# Edits to an antibody Fv directed at zebrafish Ly6/PLAUR domain-containing protein 6

The target is Ly6/PLAUR domain-containing protein 6 from Danio rerio: VQSRDFTEKDIIFLHPSTTPYPGGFKCFTCEDAPDNYECNRWAPDLYCPRESRYCYTHHKMSWDGNTVSVTKRCVPLEDCLQTGCSDIDHEGNRVCTACCEGNICNLPLPRNETDAIFSTTSPINRS

The starting Fv, with each chain numbered sequentially, is: VH: QVQLQESGPGLVKPSQTLSLTCSFSGFSFDTDDVRLGWIRQPSGKGLEWLAYIKYDDRTRYNPSLKSRLTISKDTSKNQVSLKITSVTAADTAVYFCARADQGGTDYWGQGTLVTVSS VL: DIQMTQSTSSLSASVGDRVTITCRASQRIYGFLAWYQQKPGKAVKLLIYYADILQSGVPSRFSGSGSGTDYTLTISSLQQEDFATYFCQQILFERYTFGQGTKLEIK

Here is the predicted structure of the unmutated complex.
Amino acid sequence: VQSRDFTEKDIIFLHPSTTPYPGGFKCFTCEDAPDNYECNRWAPDLYCPRESRYCYTHHKMSWDGNTVSVTKRCVPLEDCLQTGCSDIDHEGNRVCTACCEGNICNLPLPRNETDAIFSTTSPINRS
Amino acid sequence: QVQLQESGPGLVKPSQTLSLTCSFSGFSFDTDDVRLGWIRQPSGKGLEWLAYIKYDDRTRYNPSLKSRLTISKDTSKNQVSLKITSVTAADTAVYFCARADQGGTDYWGQGTLVTVSS
Amino acid sequence: DIQMTQSTSSLSASVGDRVTITCRASQRIYGFLAWYQQKPGKAVKLLIYYADILQSGVPSRFSGSGSGTDYTLTISSLQQEDFATYFCQQILFERYTFGQGTKLEIK
């Protein structure tokens, strides 16, 4: 039995009284997680610093499309200017990078050029 | 008045399992924003993070030590525990219980010294 | 793996001095940095989080700044109680790596 993916029902909402400054938001964060479930199951518990207003996903895949590693974090605009997919070696391994704007918007993994984009619309919005 | 109190064996022989307990009070441990865990400091050396646990038993471990670490909690006793298997002299350190909330470790215990010696 | 370097291990200063302690990350950490104060016999105290936000109850003479890989802790007018060891920590990536510490001593 393999790991399951993390879903929106697994998300615990932001606690308003703990926001460190106005307009604070969270991203999923992890470093070199083996898959999306392990990355997301920690749940967002860090507000992004003021200058890092986007959520970022770096998805490394093997030649057969299996996830090798996932890294997610808060980033500034400059780290979102080169989203997309690229080959990283001659073995067929590739990386897809995506950015998004909005609280916890980086839940899914980018897998191809269609979803490895810089999206300014959050799939989950809190007004 | 958040309080964190470490309890440990003081002395452990090599190859044995080191067990630590932290009793906590003064806050609710029931949100995603709060993690409890352990940080250690070998004598005259820097600080090294070991593990965090959240209220519903989600865990994270320092990757270099992950195979030897187990963090757990007992909500009914307001305790968090750490086990380190197969200890060596390199595990001699002061062990701190710690609470992290948002952007840092905002409360630390006083620390408990554990010495690994024959 | 992110390494955090505090290039100065010990710093001597007098009461009233302006003191700056530096911390360098081996890669960009985007403001995910905390500063701590450690004194013998006392619990470690969080001073600054997210690089520049002062923790509640910390005197305003403490401040943090920096971006990218280079971060500083500044004490604008050193007080007697400020002699301690100061650590930085990156809080972006797992391992949550600490700097080696800078000991601030009385001149």
């Amino acid at each position: 039995v393999q790991s399951r993916d993390f879903t929106e029902k697994d998300i615990i909402f932001l606690h308003p009284s703990t926001t460190p400054y106005p307009g604070g938001f969270k991203c999923f964060t992890c470093e070199d997680a083996p898959d999306n479930y392990e990355c997301n199951r920690w749940a967002p518990d860090l507000y992004c610093p003021r200058e890092s207003r986007y959520c970022y996903t770096h998805h490394k895949m093997s030649w057969d499309g299996n996830t090798v590693s996932v890294t997610k974090r808060c980033v500034p605009l400059e780290d979102c200017l080169q989203t997309g997919c690229s080959d990283i070696d001659h073995e067929g391994n590739r990386v897809c990078t995506a950015c998004c704007e909005g609280n916890i918007c980086n839940l899914p993994l980018p897998r191809n050029e269609t979803d490895a984009i810089f999206s300014t619309t959050s799939p989950i919005n809190r007004s | 008045q958040v309080q964190l109190q470490e309890s440990g064996p003081g002395l452990v022989k090599p190859s044995q399992t080191l067990s630590l307990t932290c009793s906590f009070s003064g806050f609710s441990f029931d949100t995603d924003d709060v993690r409890l865990g352990w940080i250690r400091q070998p004598s005259g050396k820097g600080l090294e993070w070991l593990a965090y646990i959240k209220y519903d038993d989600r865990t994270r471990y320092n990757p270099s030590l992950k195979s030897r670490l187990t963090i757990s909690k007992d909500t009914s006793k307001n305790q968090v525990s750490l086990k380190i298997t197969s200890v060596t002299a390199a595990d001699t350190a002061v062990y701190f219980c710690a609470r992290a909330d948002q952007g840092g470790t905002d409360y630390w215990g006083q620390g408990t010294l554990v010495t690994v010696s024959s | 793996d992110i390494q955090m370097t505090q290039s100065t291990s010990s710093l001597s200063a007098s009461v009233g001095d302006r003191v700056t302690i530096t911390c360098r990350a081996s890669q960009r950490i985007y403001g995910f940095l905390a500063w701590y104060q450690q004194k013998p016999g006392k619990a470690v105290k969080l001073l600054i989080y997210y690089a520049d936000i002062l923790q509640s109850g910390v005197p305003s003479r403490f401040s943090g700044s920096g971006s990218g890989t280079d971060y500083t802790l500044t004490i604008s007018s050193l007080q007697q109680e400020d002699f301690a060891t100061y650590f930085c920590q990156q809080i972006l990536f797992e391992r949550y790596t600490f700097g080696q510490g800078t000991k601030l001593e009385i001149k």

All structures and effects on binding described here are computed predictions, not measurements.

## Heavy-chain Asp101Tyr

With heavy-chain Asp101Tyr, predicted binding goes up, and this design becomes the baseline. The CDR-H3 aspartate has no stable target contact, and the tyrosine only grazes target Ser17 and Thr18, while heavy-chain Asp33 loses its salt bridge to target Lys26. These contacts do not explain the gain.

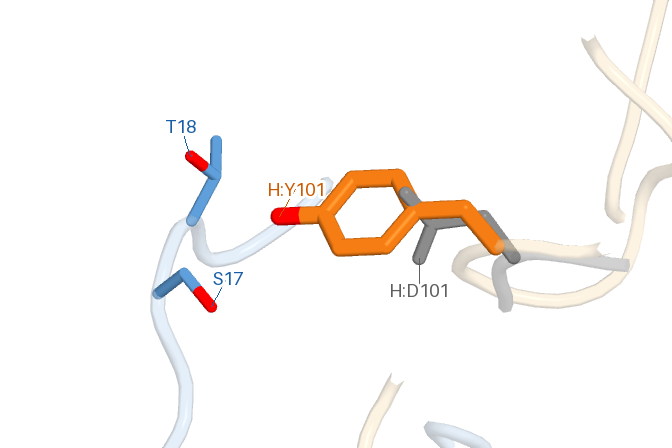
Heavy-chain Asp101Tyr beside target Ser17 and Thr18, with the old side chain gray, the new one orange and target residues blue. Throughout, dashed lines are the polar contacts of just the one model drawn; a bond that most other predictions lack is treated as absent in the text.

## Heavy-chain Thr31Asp

Set against the baseline, heavy-chain Thr31Asp is indistinguishable in predicted binding and is not kept. The CDR-H1 threonine rests against target His15, whereas the aspartate finds no lasting partner, suggesting that this contact is dispensable.

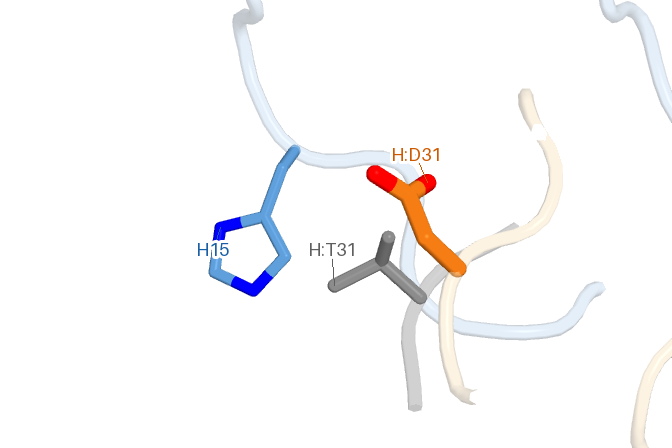
Heavy-chain Thr31Asp beside target His15.

## Heavy-chain Gln102Ile

The heavy-chain Gln102Ile mutant is expected to bind slightly less avidly than the baseline. The CDR-H3 glutamine hydrogen-bonds to the backbone of target Thr18 and lies against target Tyr47. Isoleucine touches Thr18, but its side chain cannot hydrogen-bond, which may explain the small cost. Glutamine stays.

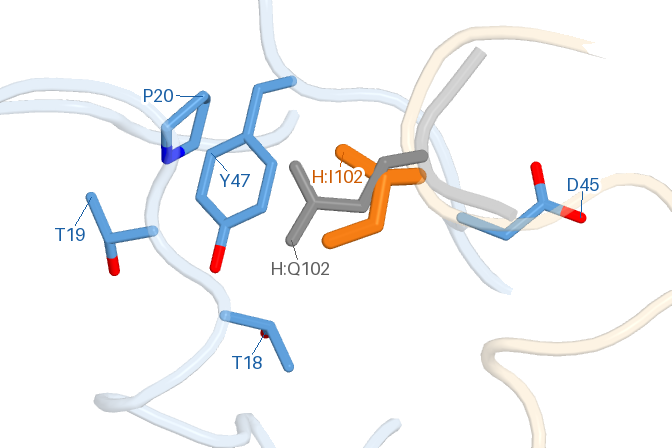
Heavy-chain Gln102Ile with target Thr18 and Tyr47.

## Heavy-chain Asp33Gln + Arg35Gln

In the heavy-chain Asp33Gln + Arg35Gln design, modelled binding is weaker than in the baseline. In CDR-H1, Gln33 replaces glancing contacts with hydrogen bonds to target Asp45 and the Pro16 backbone. Gln35 still meets target Trp42 but lacks arginine's salt bridge to Asp45. Heavy-chain Lys54 loses its own bridge to Asp45, so leaving that carboxylate without either positive partner may be the cost. Neither edit is kept.

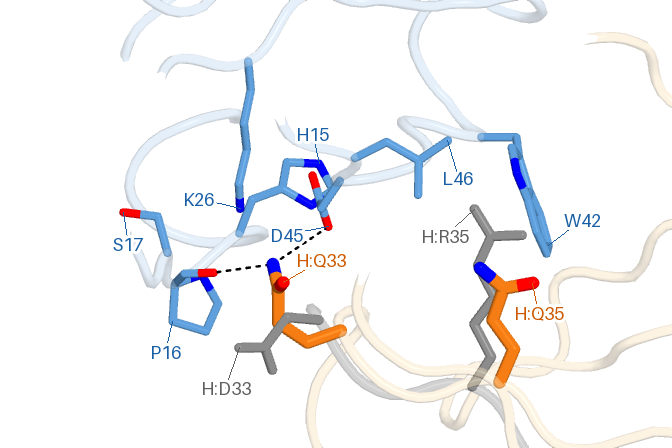
Heavy-chain Asp33Gln + Arg35Gln with target Pro16, Trp42 and Asp45.

## Heavy-chain Asp32Gln + light-chain Asp52Trp

With heavy-chain Asp32Gln + light-chain Asp52Trp, predicted binding stays put, as does the baseline. Gln32 settles against target Leu14, His15 and Ala43, where aspartate made only marginal contact. In CDR-L2, Trp52 trades a salt bridge with target Arg50 for packing against it. The changes may be individually neutral or may cancel.

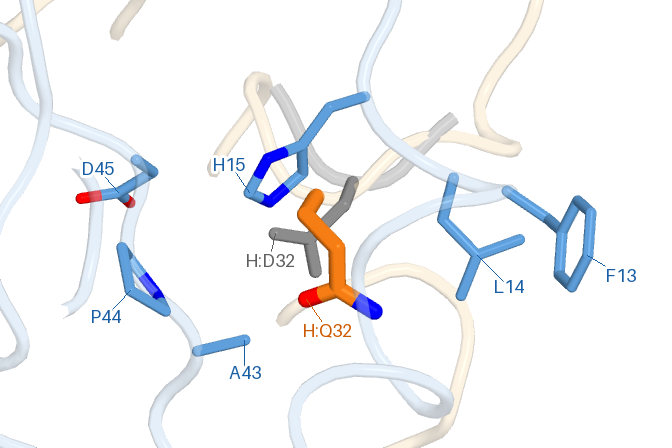
Heavy-chain Asp32Gln with target Leu14, His15 and Ala43.

## Heavy-chain Asp32Glu + light-chain Phe32Tyr

Compared with the baseline, heavy-chain Asp32Glu + light-chain Phe32Tyr shows superior predicted binding, and both edits are carried forward. The longer glutamate packs against target Leu14, although it lies near the like charge of target Asp45. The CDR-L1 tyrosine preserves ring contacts with target Leu46 and Pro49 but loses Cys74, and light-chain Tyr50 now reaches Pro49 too. Neither edit can be credited alone.

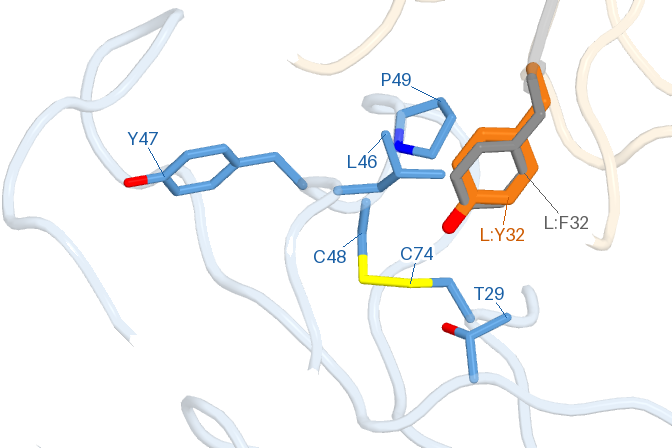
Light-chain Phe32Tyr with target Leu46, Pro49 and Cys74.

## Heavy-chain Lys54Tyr + light-chain Phe93Tyr

The heavy-chain Lys54Tyr + light-chain Phe93Tyr mutant is predicted to bind less avidly than the baseline and is dropped. In CDR-H2, Tyr54 contacts target Trp42 and replaces the salt bridge to target Asp45 with a hydrogen bond. In CDR-L3, Tyr93 stays against target Cys30 and Glu31 but hydrogen-bonds to Arg73 instead of packing there. The lost charge pairing is one plausible cause.

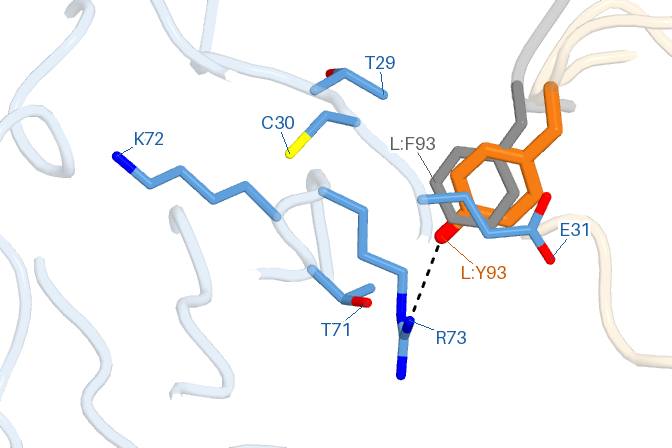
Light-chain Phe93Tyr with target Cys30, Glu31 and Arg73.

## Light-chain Phe93Ser

In the light-chain Phe93Ser design, modelled binding is probably weaker than in the baseline. Phenylalanine spans target Cys30, Glu31 and Arg73, whereas the small serine reaches only Glu31. Packing on target Tyr47 and Pro49 also thins elsewhere. The ring seems to supply useful surface and is retained.

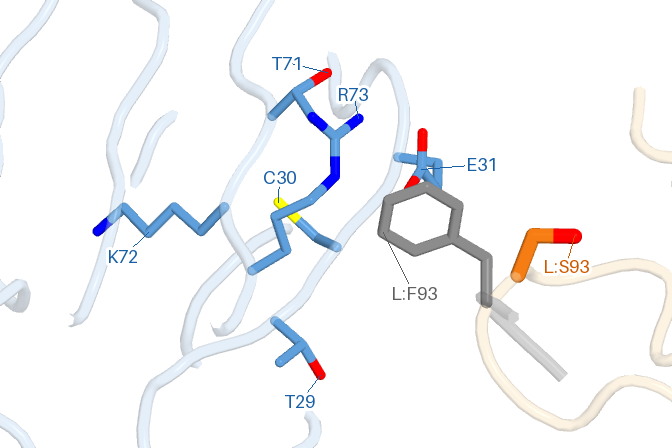
Light-chain Phe93Ser with target Cys30, Glu31 and Arg73.

## Heavy-chain Thr59Lys + light-chain Phe93Ser

With heavy-chain Thr59Lys + light-chain Phe93Ser, predicted binding goes down, and the baseline stands. Either residue at heavy-chain position 59 merely brushes target Trp42. Ser93 hydrogen-bonds to target Glu31, which may not repay the ring's lost packing, and light-chain Arg28 loses its salt bridge to target Glu78.

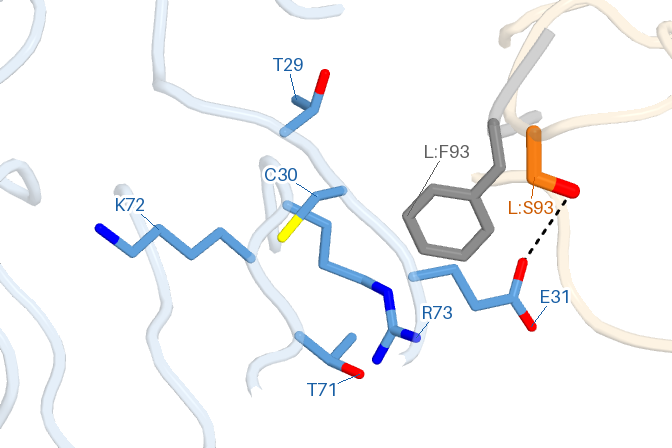
Light-chain Phe93Ser near target Glu31 and Arg73.

## Light-chain Tyr30Trp + Tyr32Ile

Set against the baseline, light-chain Tyr30Trp + Tyr32Ile is far inferior in predicted binding and is discarded. In the baseline, Tyr30 hydrogen-bonds to target Arg73 and lies across Arg73, Val75 and Pro76, while Tyr32 covers target Leu46 and Pro49. A bulkier ring and a branched aliphatic chain may fit this surface poorly, but the edited Fv cannot be placed reliably, so its contacts are unknown.

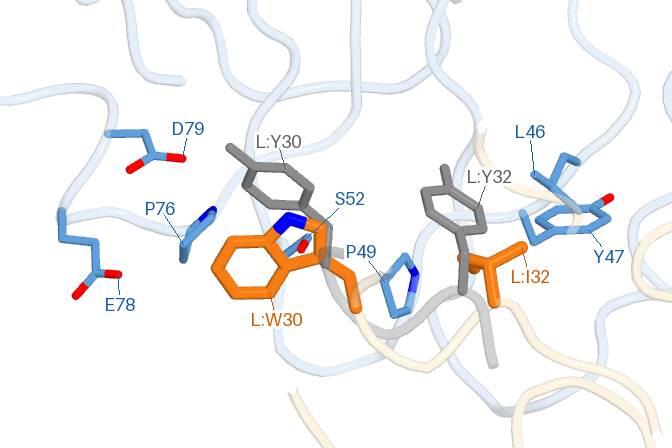
Light-chain Tyr30Trp + Tyr32Ile with target Leu46, Pro49 and Pro76.

## Heavy-chain Gln102Arg + light-chain Phe93Ser

The heavy-chain Gln102Arg + light-chain Phe93Ser mutant probably binds less avidly than the baseline in the prediction and is not adopted. Arg102 leaves target Tyr47 and hydrogen-bonds to the backbone of target Thr18 and Thr19. Ser93 again exchanges ring packing for a hydrogen bond to target Glu31. Light-chain salt bridges to target Glu31 and Glu78 disappear, perhaps outweighing the new bonds.

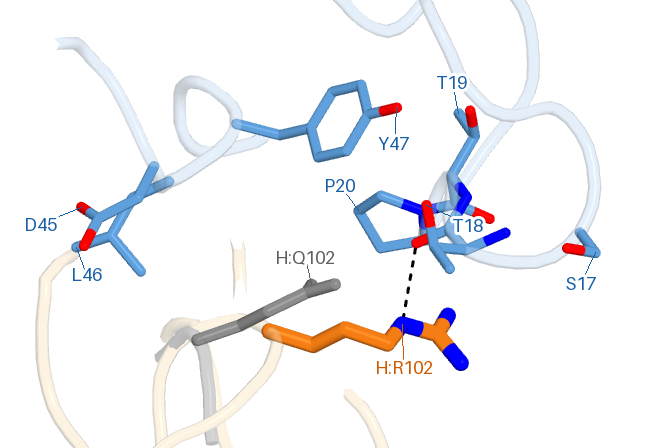
Heavy-chain Gln102Arg with target Thr18, Thr19 and Tyr47.

## Heavy-chain Tyr101His + light-chain Tyr30Gln

In the heavy-chain Tyr101His + light-chain Tyr30Gln design, computed binding is far weaker than in the baseline, so both tyrosines stay. The complex is too uncertain to assign new contacts. Tyr101 only skims target Thr18, whereas Tyr30 covers target Arg73, Val75 and Pro76. This points toward the light-chain edit, although the heavy-chain edit may contribute.

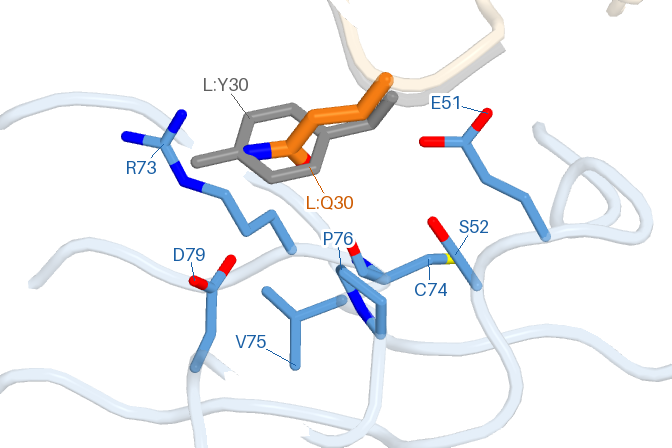
Light-chain Tyr30Gln with target Arg73, Val75 and Pro76.

## Heavy-chain Arg60Val + light-chain Phe93Ser

With heavy-chain Arg60Val + light-chain Phe93Ser, predicted binding holds about level, and neither edit is kept. Val60 gives up a faint contact with target Trp42, and Ser93 keeps none of the ring's contacts. Heavy-chain Asp30 and Asp33 newly reach target Lys9 and Phe13, respectively, but it is unclear why losing the ring is tolerated here.

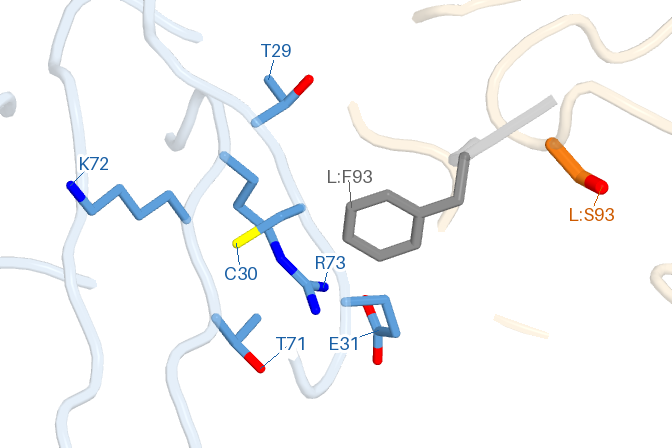
Light-chain Phe93Ser beside target Cys30, Glu31 and Arg73.

## Heavy-chain Phe29Leu + light-chain Leu92His

Compared with the baseline, heavy-chain Phe29Leu + light-chain Leu92His is superior in predicted binding and replaces it. Neither original residue contacts the target consistently, nor does Leu29, and His92 only grazes target Arg73. A backbone hydrogen bond appears between light-chain Gly31 and target Glu51, so the benefit may arise indirectly from loop positioning.

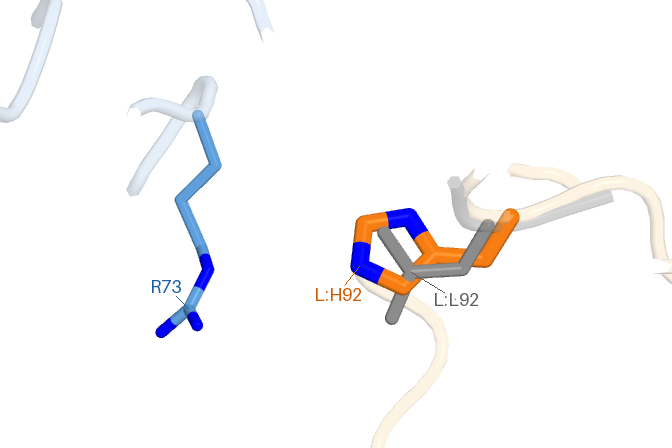
Light-chain Leu92His beside target Arg73.

## Heavy-chain Tyr101Leu + light-chain Tyr30Arg

The heavy-chain Tyr101Leu + light-chain Tyr30Arg mutant is expected to bind less avidly than the baseline and is set aside. Leu101 loses faint contacts with target Ser17 and Thr18. Arg30 still meets target Val75 and Pro76 and gains a salt bridge to Asp79, but it puts a positive charge beside target Arg73, formerly the tyrosine's hydrogen-bond partner. That repulsion may contribute to the loss.

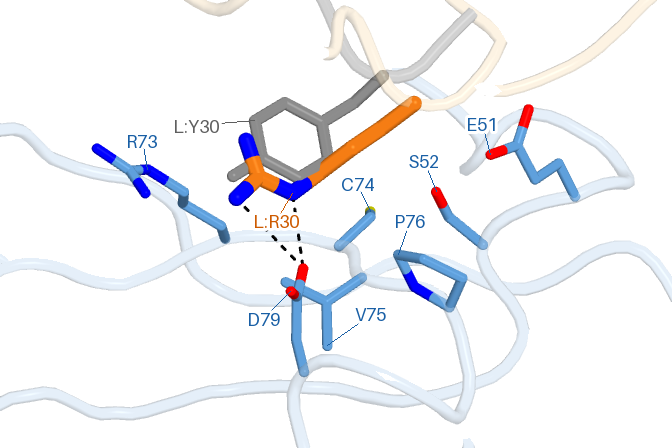
Light-chain Tyr30Arg with target Arg73, Val75, Pro76 and Asp79.

## Heavy-chain Thr105Ala

In the heavy-chain Thr105Ala design, modelled binding is about as strong as in the baseline. Neither side chain at this CDR-H3 position engages the target, consistent with the neutral result despite contact shifts elsewhere. Threonine stays.

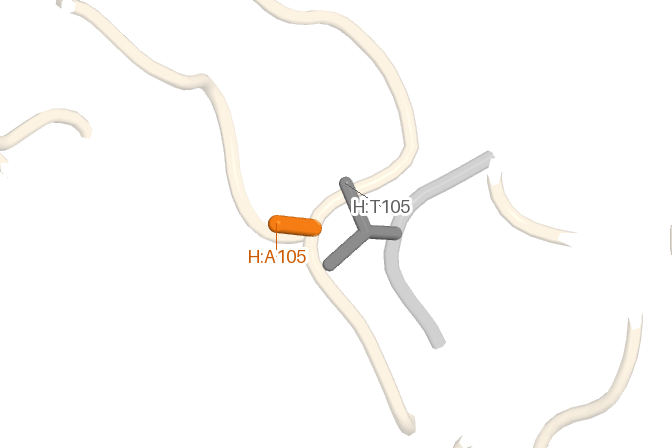
Heavy-chain Thr105Ala, with no target residue near enough to draw.

## Heavy-chain Tyr101His + light-chain Tyr32Phe

With heavy-chain Tyr101His + light-chain Tyr32Phe, predicted binding falls, and the baseline stands. His101 loses the slight contacts with target Ser17 and Thr18, while Phe32 covers target Leu46 and Pro49 as tyrosine does. At least one tyrosine appears to matter, but these local contacts do not show which.

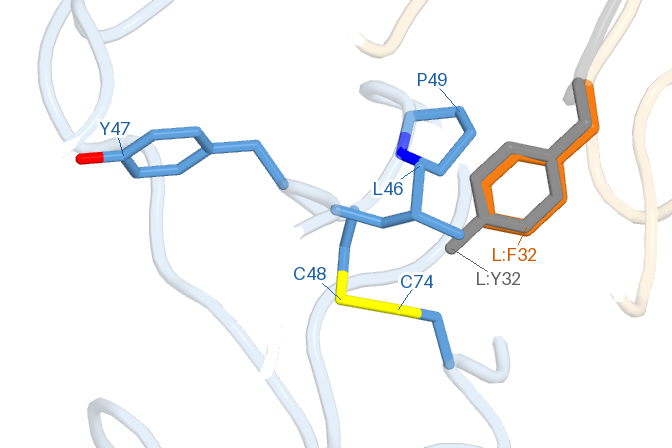
Light-chain Tyr32Phe with target Leu46 and Pro49.

## Light-chain Phe93Ser alongside His92

Set against the baseline, which now carries light-chain His92, light-chain Phe93Ser is inferior in predicted binding and is rejected. Packing against target Cys30, Glu31 and Arg73 shrinks to a marginal touch on Glu31. As a single edit, it supports the inference that a large ring suits this patch.

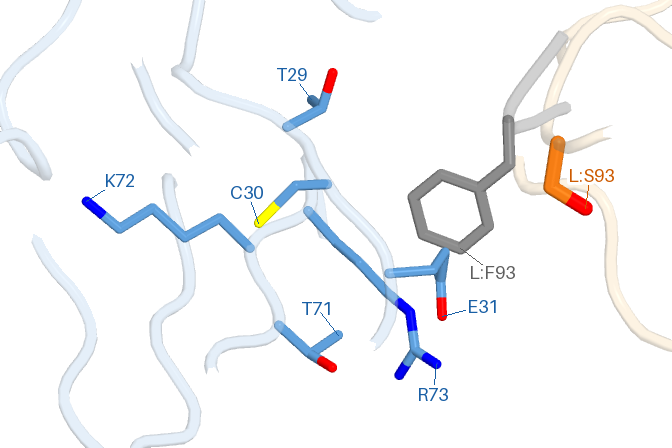
Light-chain Phe93Ser near target Cys30, Glu31 and Arg73.

## Heavy-chain Arg35Gly + Gly104Asn

The heavy-chain Arg35Gly + Gly104Asn mutant is predicted to bind more avidly than the baseline, and both edits are kept. Gly35 forfeits a salt bridge to target Asp45, and position 104 has no stable target contact before or after. However, heavy-chain Asp33 sheds its charge conflict with Asp45 and pairs with target Lys26, while heavy-chain Lys54 packs against Asp45. Better charge pairing among these neighbours may explain the gain.

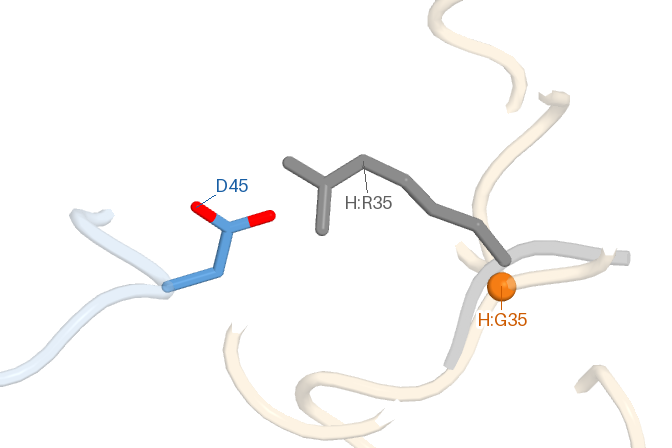
Heavy-chain Arg35Gly beside target Asp45.

## The combined edits

The best design carries heavy-chain Phe29Leu + Asp32Glu + Arg35Gly + Asp101Tyr + Gly104Asn and light-chain Phe32Tyr + Leu92His. Its predicted binding is far better than that of the starting Fv, and its interface is modelled with confidence.

Its sequence is: VH: QVQLQESGPGLVKPSQTLSLTCSFSGFSLDTEDVGLGWIRQPSGKGLEWLAYIKYDDRTRYNPSLKSRLTISKDTSKNQVSLKITSVTAADTAVYFCARAYQGNTDYWGQGTLVTVSS VL: DIQMTQSTSSLSASVGDRVTITCRASQRIYGYLAWYQQKPGKAVKLLIYYADILQSGVPSRFSGSGSGTDYTLTISSLQQEDFATYFCQQIHFERYTFGQGTKLEIK

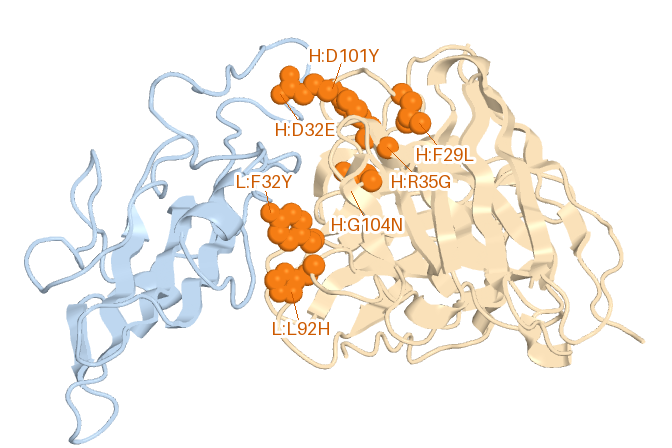
The final complex, with the target pale blue, the Fv pale orange and side chains that differ from the start as orange spheres.

## What the predictions favor

On the light chain, the predictions favor aromatic residues: Tyr30 against target Arg73, Val75 and Pro76, Tyr32 against target Leu46 and Pro49, and Tyr50 against target Pro20, Tyr47 and Pro49. Light-chain Phe93 is generally preferred to serine, although it is not among the final design's main contacts. Complementary charges accompany these rings, with light-chain Arg28 pairing with target Glu78 and Asp79, and the apparently more replaceable light-chain Asp52 with target Arg50.

On the heavy chain, they favor polar partners: a positive Lys54 for target Asp45, a negative Asp33 for target Lys26, and hydrogen-bonding Gln102 and Arg58 for the target backbone at Thr18 and Ala43, respectively. Tyrosine is preferred to aspartate at heavy-chain position 101 despite little direct contact.

The changes to avoid are those that leave target Asp45 without a positive partner, put a positive charge beside target Arg73, or replace light-chain Tyr30, which is altered in both of the largest predicted losses. Each of these cautions is inferred from paired edits.